Mutations in a helical minibinder directed at thioredoxin

The starting design is a 78-residue minibinder that lies against thioredoxin mainly through its third helix, with a small contribution from its second. All structures and binding effects described here are computed predictions, not measurements.

Thioredoxin sequence: MSEIILTEDNFDNEVLQSDVPVLVDFWAPWCGPCRVQGPIIEELAKDMAGKPAKIGKLNVDEHNAISTKYDILSIPTLGIFKGGQMVEQFVGVQAKDKLQAALEKHA

Starting binder sequence: DRFERLLRRVKREAKREFKRVVESARSEEELMERLERVRERLVERYGKGGSEEELMEMEHMFYSAMLIGRRLWRRLNQ

Computed backbone of the complex, before any changes:
Amino acid sequence: MSEIILTEDNFDNEVLQSDVPVLVDFWAPWCGPCRVQGPIIEELAKDMAGKPAKIGKLNVDEHNAISTKYDILSIPTLGIFKGGQMVEQFVGVQAKDKLQAALEKHA
Amino acid sequence: DRFERLLRRVKREAKREFKRVVESARSEEELMERLERVRERLVERYGKGGSEEELMEMEHMFYSAMLIGRRLWRRLNQ
Repeated sequence: MSEIILTEDNFDNEVLQSDVPVLVDFWAPWCGPCRVQGPIIEELAKDMAGKPAKIGKLNVDEHNAISTKYDILSIPTLGIFKGGQMVEQFVGVQAKDKLQAALEKHA
Repeated sequence: DRFERLLRRVKREAKREFKRVVESARSEEELMERLERVRERLVERYGKGGSEEELMEMEHMFYSAMLIGRRLWRRLNQ
């Protein structure tokens, strides 16, 4: 499973209406620590293949309306969405195992 | 502790410098170039001798401030 490229046009369908928890990586191309987080998210997506979870990335530089709606004030931020709401938020670079455990907690 | 005091000092200085850039930059490209120069200078000035964890925390603070500054600039220049 590869991560979903999230946009203003698909966020509602892919994230808010999802029947499984969705991890969203809020990032920007000019953000140094975001480049550290990216490979971790790619590896997590491979590990979660076939499991009841979705992994997506949202470029806050291109889709500011979404990041503003969820009050994203720092990057990278990892948000877990379930049932149409952000149910957990992690600020800064996060380890794969921590994110996996958080996804499983909300499954 | 010593790093927390340093980080608070750096944060105040970054806020002042970023504010000046946000208020004066004439394009998004200029904004990001000048914010990046402020970050580089302050990391060089205050980041010497820091642990990897301390430097990462300082960098995270800068990129968070840059996000906020970019949003503010866009609102002022819409």

On the binder, Tyr63 covers the target's stretch from Trp30 to Pro33, while Met32 and Met66 also meet Trp30 and Met56 rests on Pro33. Binder Leu67 lies between target Trp30 and a loop bearing Leu73, Ser74 and Ile75, and binder Ser64 touches Ser74 of that loop. Further along the third helix, the interface turns polar. The binder's Arg70 and Arg74 form salt bridges with target Asp61, and its Arg71 hydrogen-bonds to target Asn64, Ser67 and the backbone of Ile72. Each step is made from, and compared with, the best design so far, called the reference.

(1) Mutating binder leucine 67 to valine is predicted to be deleterious. The leucine reaches from the third helix to target Trp30, Leu73, Ser74 and Ile75, whereas the valine variant cannot be placed reliably on the target. Valine is shorter and branches next to the backbone, so it may fail to span this largely nonpolar site, and it is also less suited to a helix. The starting design remains the reference.

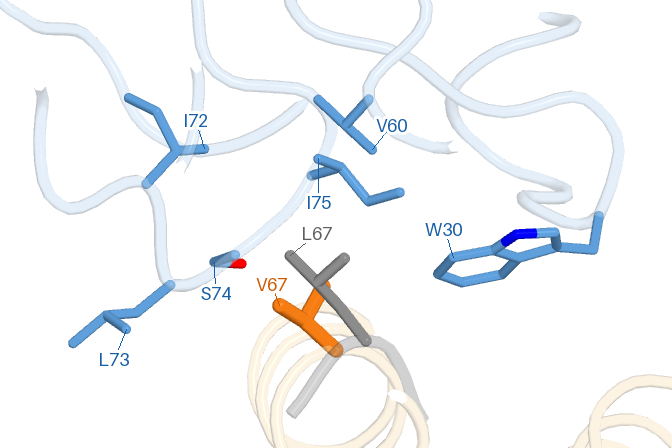
Leucine 67 (gray) to valine (orange), with target Trp30, Val60 and Ile72 through Ile75 in blue. Only one of the repeated predictions is pictured each time, with dashes for its possible hydrogen bonds; a bond that most other predictions lack is treated as absent in the text.

(2) Changing binder tyrosine 63 to phenylalanine leaves predicted affinity about the same. Either ring lies against target Trp30, Cys31, Gly32 and Pro33, which suggests that the hydroxyl contributes little. Elsewhere, binder His60 gains contact with target Gly92 and binder Ser64 hydrogen-bonds to the Ile75 backbone, while the binder's Arg70 and Arg74 give up some of their contact with Asp61. The mutation is not kept.

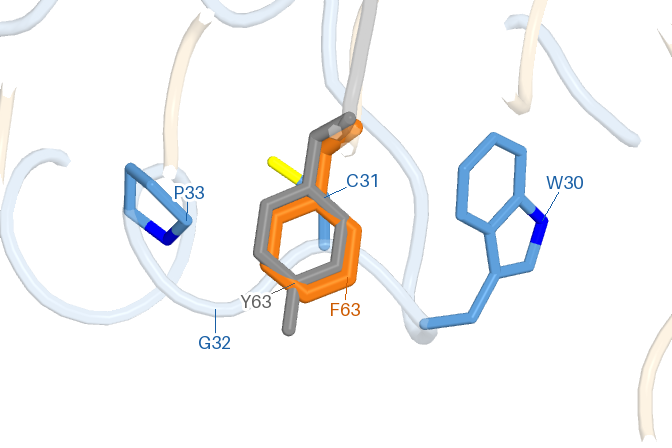
Tyrosine 63 to phenylalanine, beside target Trp30, Cys31, Gly32 and Pro33.

(3) With binder leucine 67 to valine and arginine 71 to glycine together, predicted affinity is lower. No dependable arrangement of the complex emerges. Glycine has no side chain to replace the arginine's hydrogen bonds to target Asn64, Ser67 and Ile72, and it tends to loosen helices. The valine is already unfavorable alone, however, so the glycine's share is unknown. Neither is retained.

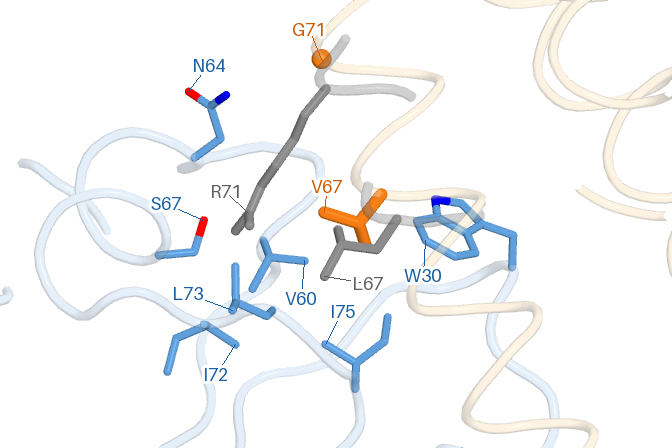
Leucine 67 to valine and arginine 71 to glycine, with target residues including Trp30, Asn64, Ser67 and Ile72.

(4) This step combines binder tyrosine 63 to arginine with arginine 70 to threonine, and the modelled interface deteriorates. In the reference, both residues lean on target Trp30, and Arg70 also pairs with Asp61; the variant's position is too uncertain to assign contacts. Putting a charge on a mostly nonpolar patch and removing a salt bridge are both plausible costs, but they cannot be separated here. The reference stands.

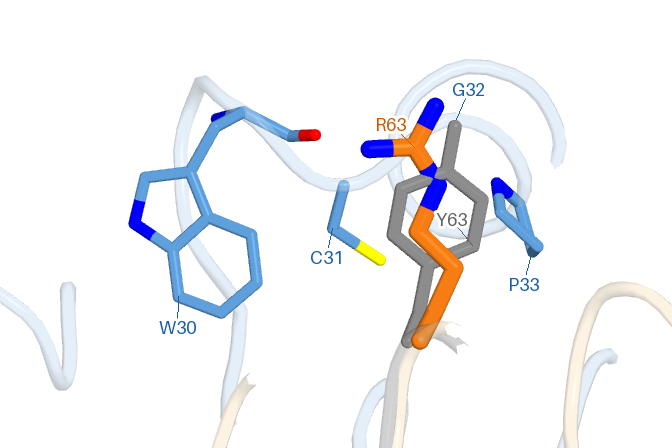
Tyrosine 63 to arginine, with the variant laid onto the earlier design's pose beside target Trp30 through Pro33.

(5) Predicted affinity decreases on mutating binder methionine 66 to phenylalanine. The methionine, on the third helix, rests against target Trp30, and with phenylalanine the binder finds no well-defined placement. A rigid ring may fit less easily beside the tryptophan than a flexible chain does, although there are no new contacts to confirm this. Methionine stays.

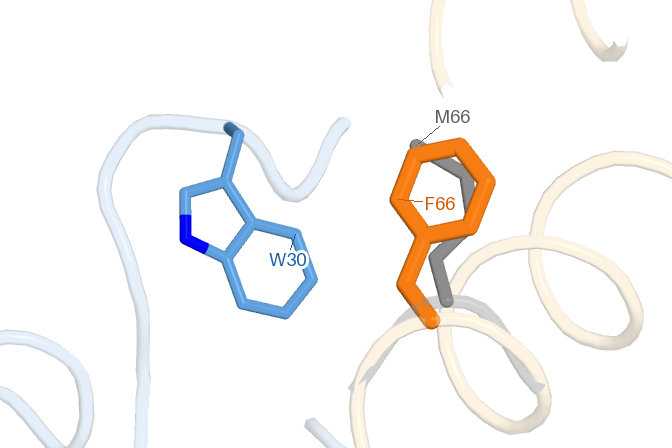
Methionine 66 to phenylalanine, next to target Trp30.

(6) The mutation of binder arginine 70 to lysine is predicted to be strongly beneficial. Arginine touches both Trp30 and Asp61 of the target, whereas lysine leaves the tryptophan and keeps the packing and salt bridge with Asp61. Binder Ser64 gains a hydrogen bond to the backbone of target Ile75, and binder Ile68 takes over from Leu67 against target Leu73. The smaller charged group may satisfy the aspartate without crowding Trp30, letting the helix settle against the loop. This variant becomes the reference.

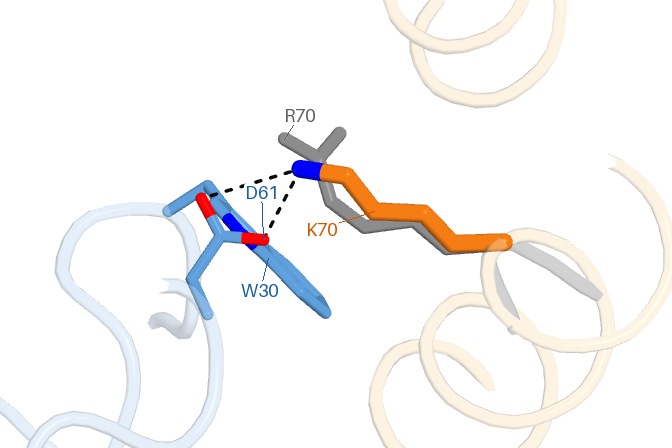
Arginine 70 to lysine, with target Trp30 and Asp61.

(7) Changing binder leucine 67 to phenylalanine increases predicted affinity. In the current reference, the leucine touches only Trp30 and Ile75 of the target. The ring instead meets Val60, Ile72, Leu73, Ser74 and Ile75, apparently filling a hydrophobic hollow more completely. That packing seems to outweigh the loss of the hydrogen bonds from binder Arg71 to target Asn64 and Ser67. Phe67 is carried forward with Lys70.

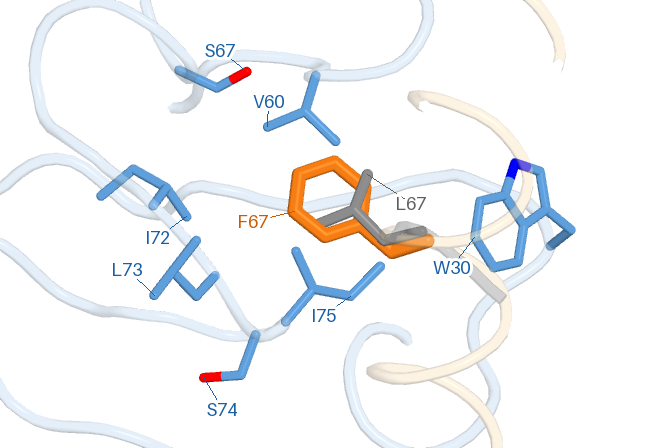
Leucine 67 to phenylalanine, among target Trp30, Val60, Ser67 and Ile72 through Ile75.

(8) When binder phenylalanine 67 to leucine is paired with arginine 74 to lysine, predicted affinity is much lower. Leucine falls short of target Val60 and Ile72. Lys74 only grazes target Asp61, whose backbone the arginine hydrogen-bonds, and binder Lys70 loses its packing on that residue, although binder Arg71 regains its bond to target Ser67. Undoing step 7 probably explains part of the decline. The shorter side chain at position 74 may add to it, but is not tested alone. Both mutations are discarded.

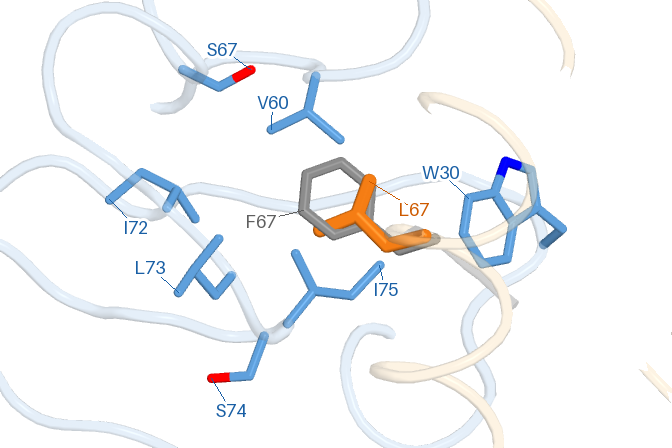
Phenylalanine 67 to leucine, with target Trp30, Val60, Ser67 and Ile72 through Ile75.

(9) Mutating binder tyrosine 63 to serine is predicted to be strongly deleterious. Of the target stretch from Trp30 to Pro33, serine reaches only Cys31. New contacts appear from binder Met56, Glu59 and Phe67 to target Val36, Pro33 and Trp30, respectively, but they evidently do not compensate. Set beside the neutral result for phenylalanine, this points to the broad ring as the useful part of tyrosine, which is retained.

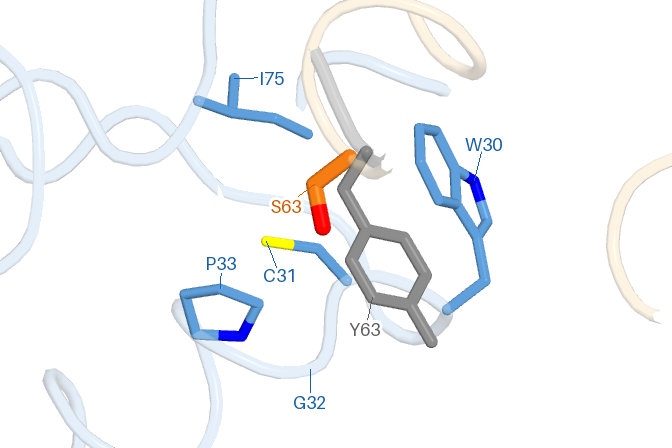
Tyrosine 63 to serine, beside target Trp30 through Pro33 and Ile75.

(10) Binder arginine 34 to glutamate and glycine 69 to histidine, made together, are predicted to be beneficial. Position 34 lies in the second helix and position 69 in the third, and neither has persistent contact with the target before or after, so the contacts do not explain the gain. Replacing a glycine may steady the binding helix, and the charge reversal may alter the binder's internal electrostatics, but neither can be credited separately. Both enter the reference.

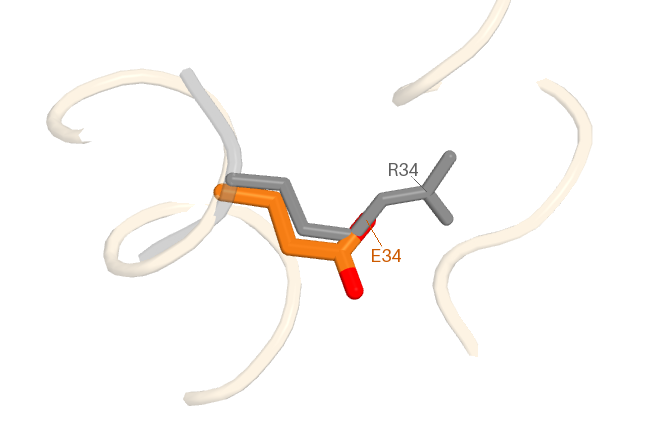
Arginine 34 to glutamate, with no target residue near enough to be drawn.

(11) The mutation of binder glutamate 44 to arginine is predicted to be neutral. Neither side chain engages the target in a lasting way from this site on the second helix, which may be why even a reversal of charge is tolerated. The reference keeps its glutamate.

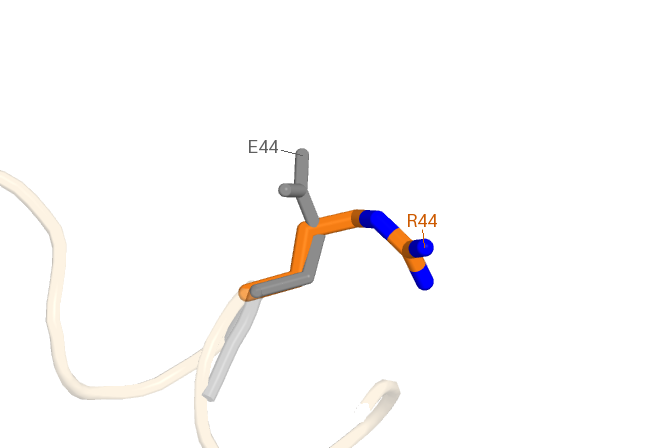
Glutamate 44 to arginine, with no target residue close enough to show.

(12) Predicted affinity is lower after changing binder alanine 65 to leucine. Although it belongs to the third helix, this position makes no consistent target contact with either residue. Binder Lys70 does lose its packing against target Asp61, so the added bulk may act indirectly, perhaps by shifting the helix against the rest of the binder. The leucine is not adopted.

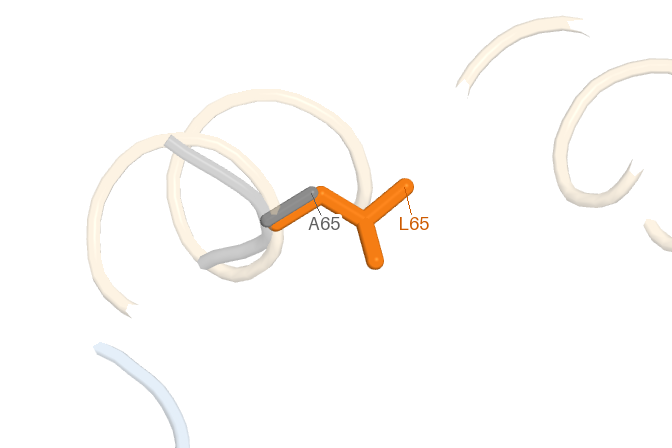
Alanine 65 to leucine, with no target residue within drawing distance.

(13) On mutating binder phenylalanine 67 to histidine, the modelled interface deteriorates sharply. In the present reference, phenylalanine contacts target Trp30, Val60, Ile72, Leu73 and Ile75. Histidine keeps Val60, Leu73 and Ile75 but no longer packs against Trp30 or Ile72. It hydrogen-bonds to the Ile72 backbone, while binder Arg71 loses its own bond there. A smaller, polar ring is probably costly to bury in this hollow, and exchanging one hydrogen bond for another offers little in return. Phe67 remains.

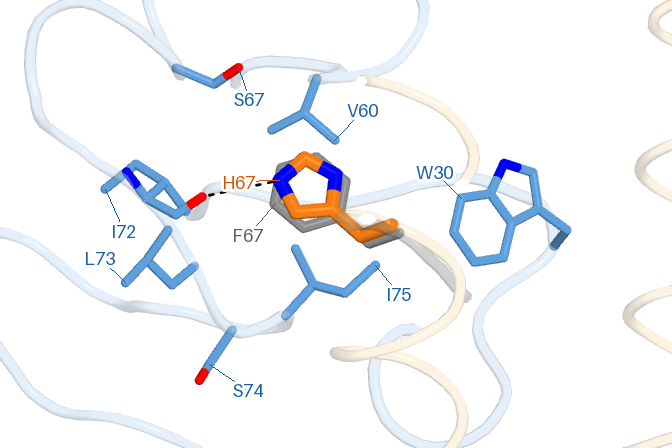
Phenylalanine 67 to histidine, among target Trp30, Val60, Ser67 and Ile72 through Ile75.

(14) Changing binder histidine 60 to serine decreases predicted affinity. The histidine extends from the third helix to lie against Gly92 in a target loop, whereas serine merely brushes target Pro33 and Ile75. Glycine leaves the backbone open for a flat ring to rest on, and serine appears too short to reach it. The reference is unchanged.

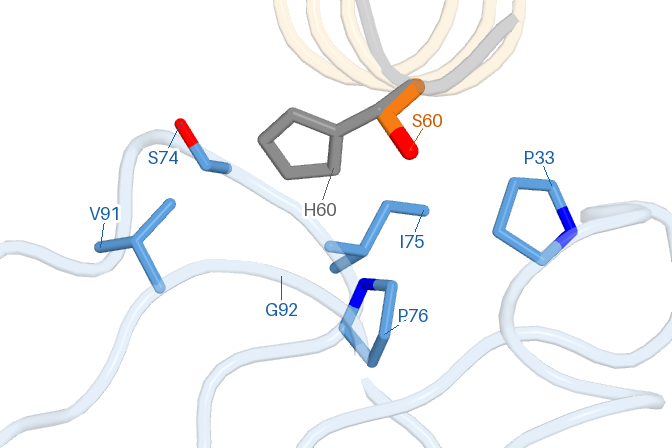
Histidine 60 to serine, with target residues including Pro33, Ile75 and Gly92.

(15) Returning binder lysine 70 to arginine makes predicted affinity much lower. The salt bridge with target Asp61 survives, but the side chain's packing moves from Asp61 to Trp30. This mirrors step 6 and suggests that positive charge alone is insufficient: the larger guanidinium group seems to fit poorly beside the tryptophan, even though it touches it. Lysine is kept.

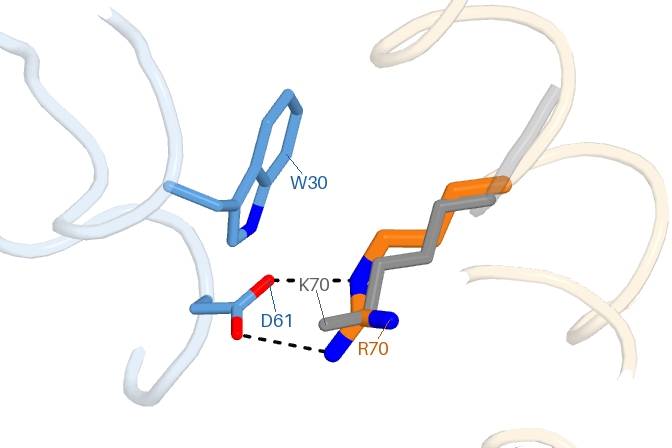
Lysine 70 to arginine, with target Trp30 and Asp61.

(16) Binder methionine 66 to phenylalanine, now made in the current reference, is predicted to be deleterious. Both side chains contact target Trp30. With the ring in place, binder Glu59 touches target Pro33, and binder Glu28 comes close to target Asp61, bringing like charges together. That repulsion may contribute, while the agreement with step 5 suggests that methionine's flexibility suits the space around Trp30. The mutation is set aside.

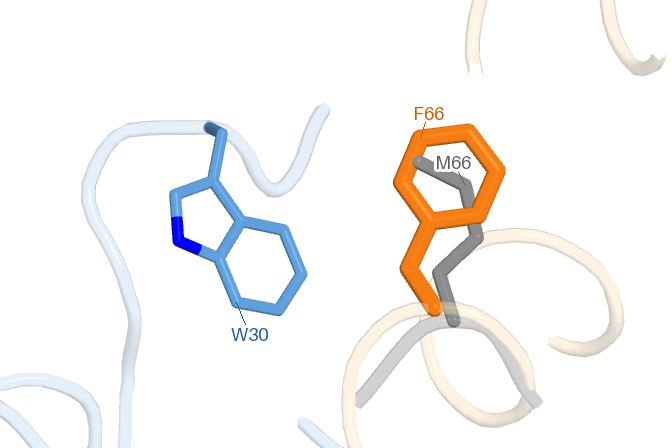
Methionine 66 to phenylalanine, shown against target Trp30.

(17) Predicted affinity decreases steeply on mutating binder tyrosine 63 to asparagine. The tyrosine spans target Trp30, Cys31, Gly32 and Pro33, while the variant has no trustworthy placement from which to read contacts. As with serine, a small polar side chain presumably cannot stand in for an aromatic face. The reference holds.

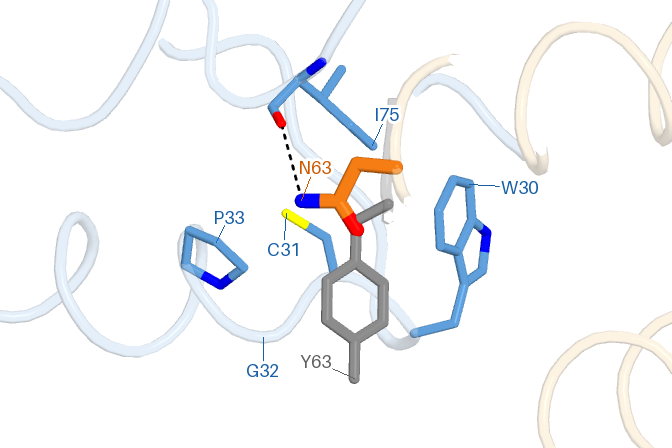
Tyrosine 63 to asparagine, beside target Trp30 through Pro33 and Ile75.

The best design overall is the reference established in step 10, whose predicted affinity is far higher than that of the starting design and whose interface is modelled with confidence. It carries arginine 34 to glutamate, leucine 67 to phenylalanine, glycine 69 to histidine and arginine 70 to lysine.

Final binder sequence: DRFERLLRRVKREAKREFKRVVESARSEEELMEELERVRERLVERYGKGGSEEELMEMEHMFYSAMFIHKRLWRRLNQ

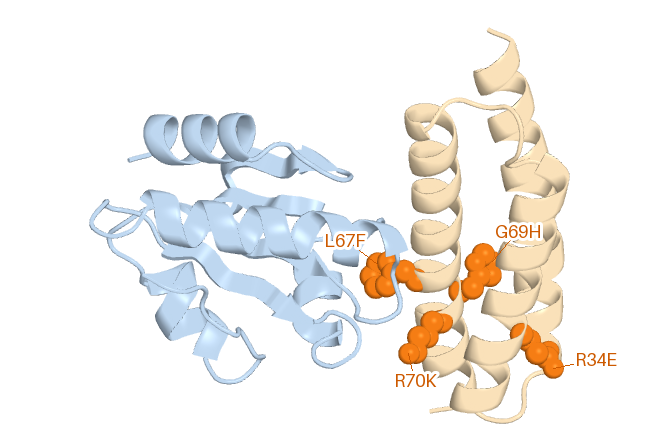
The final complex, with thioredoxin in pale blue, the binder in pale orange and the side chains that differ from the start as orange spheres.

Against this face of thioredoxin, the predictions favor a helix anchored by aromatic residues at binder positions 63 and 67. Tyrosine and phenylalanine serve about equally at 63, covering target Trp30 through Pro33. At 67, phenylalanine is the best residue tried for the hollow lined by target Trp30, Val60, Ile72, Leu73 and Ile75. At binder position 70, lysine is strongly preferred to arginine as the partner of target Asp61.

Around this core, the predictions favor binder Met66 against target Trp30 and binder His60 against target Gly92. The binder's Ser64, Arg71 and Arg74 hydrogen-bond to the target backbone at Ile75, Ile72 and Asp61, respectively, and its Met32, Met56 and Ile68 add packing, although no step isolates their contributions. Away from the interface, binder Glu34 and His69 are favored as a pair. The predictions argue against small polar residues at binder position 63, valine or histidine at 67, serine at 60, and the added bulk of leucine at 65 or phenylalanine at 66.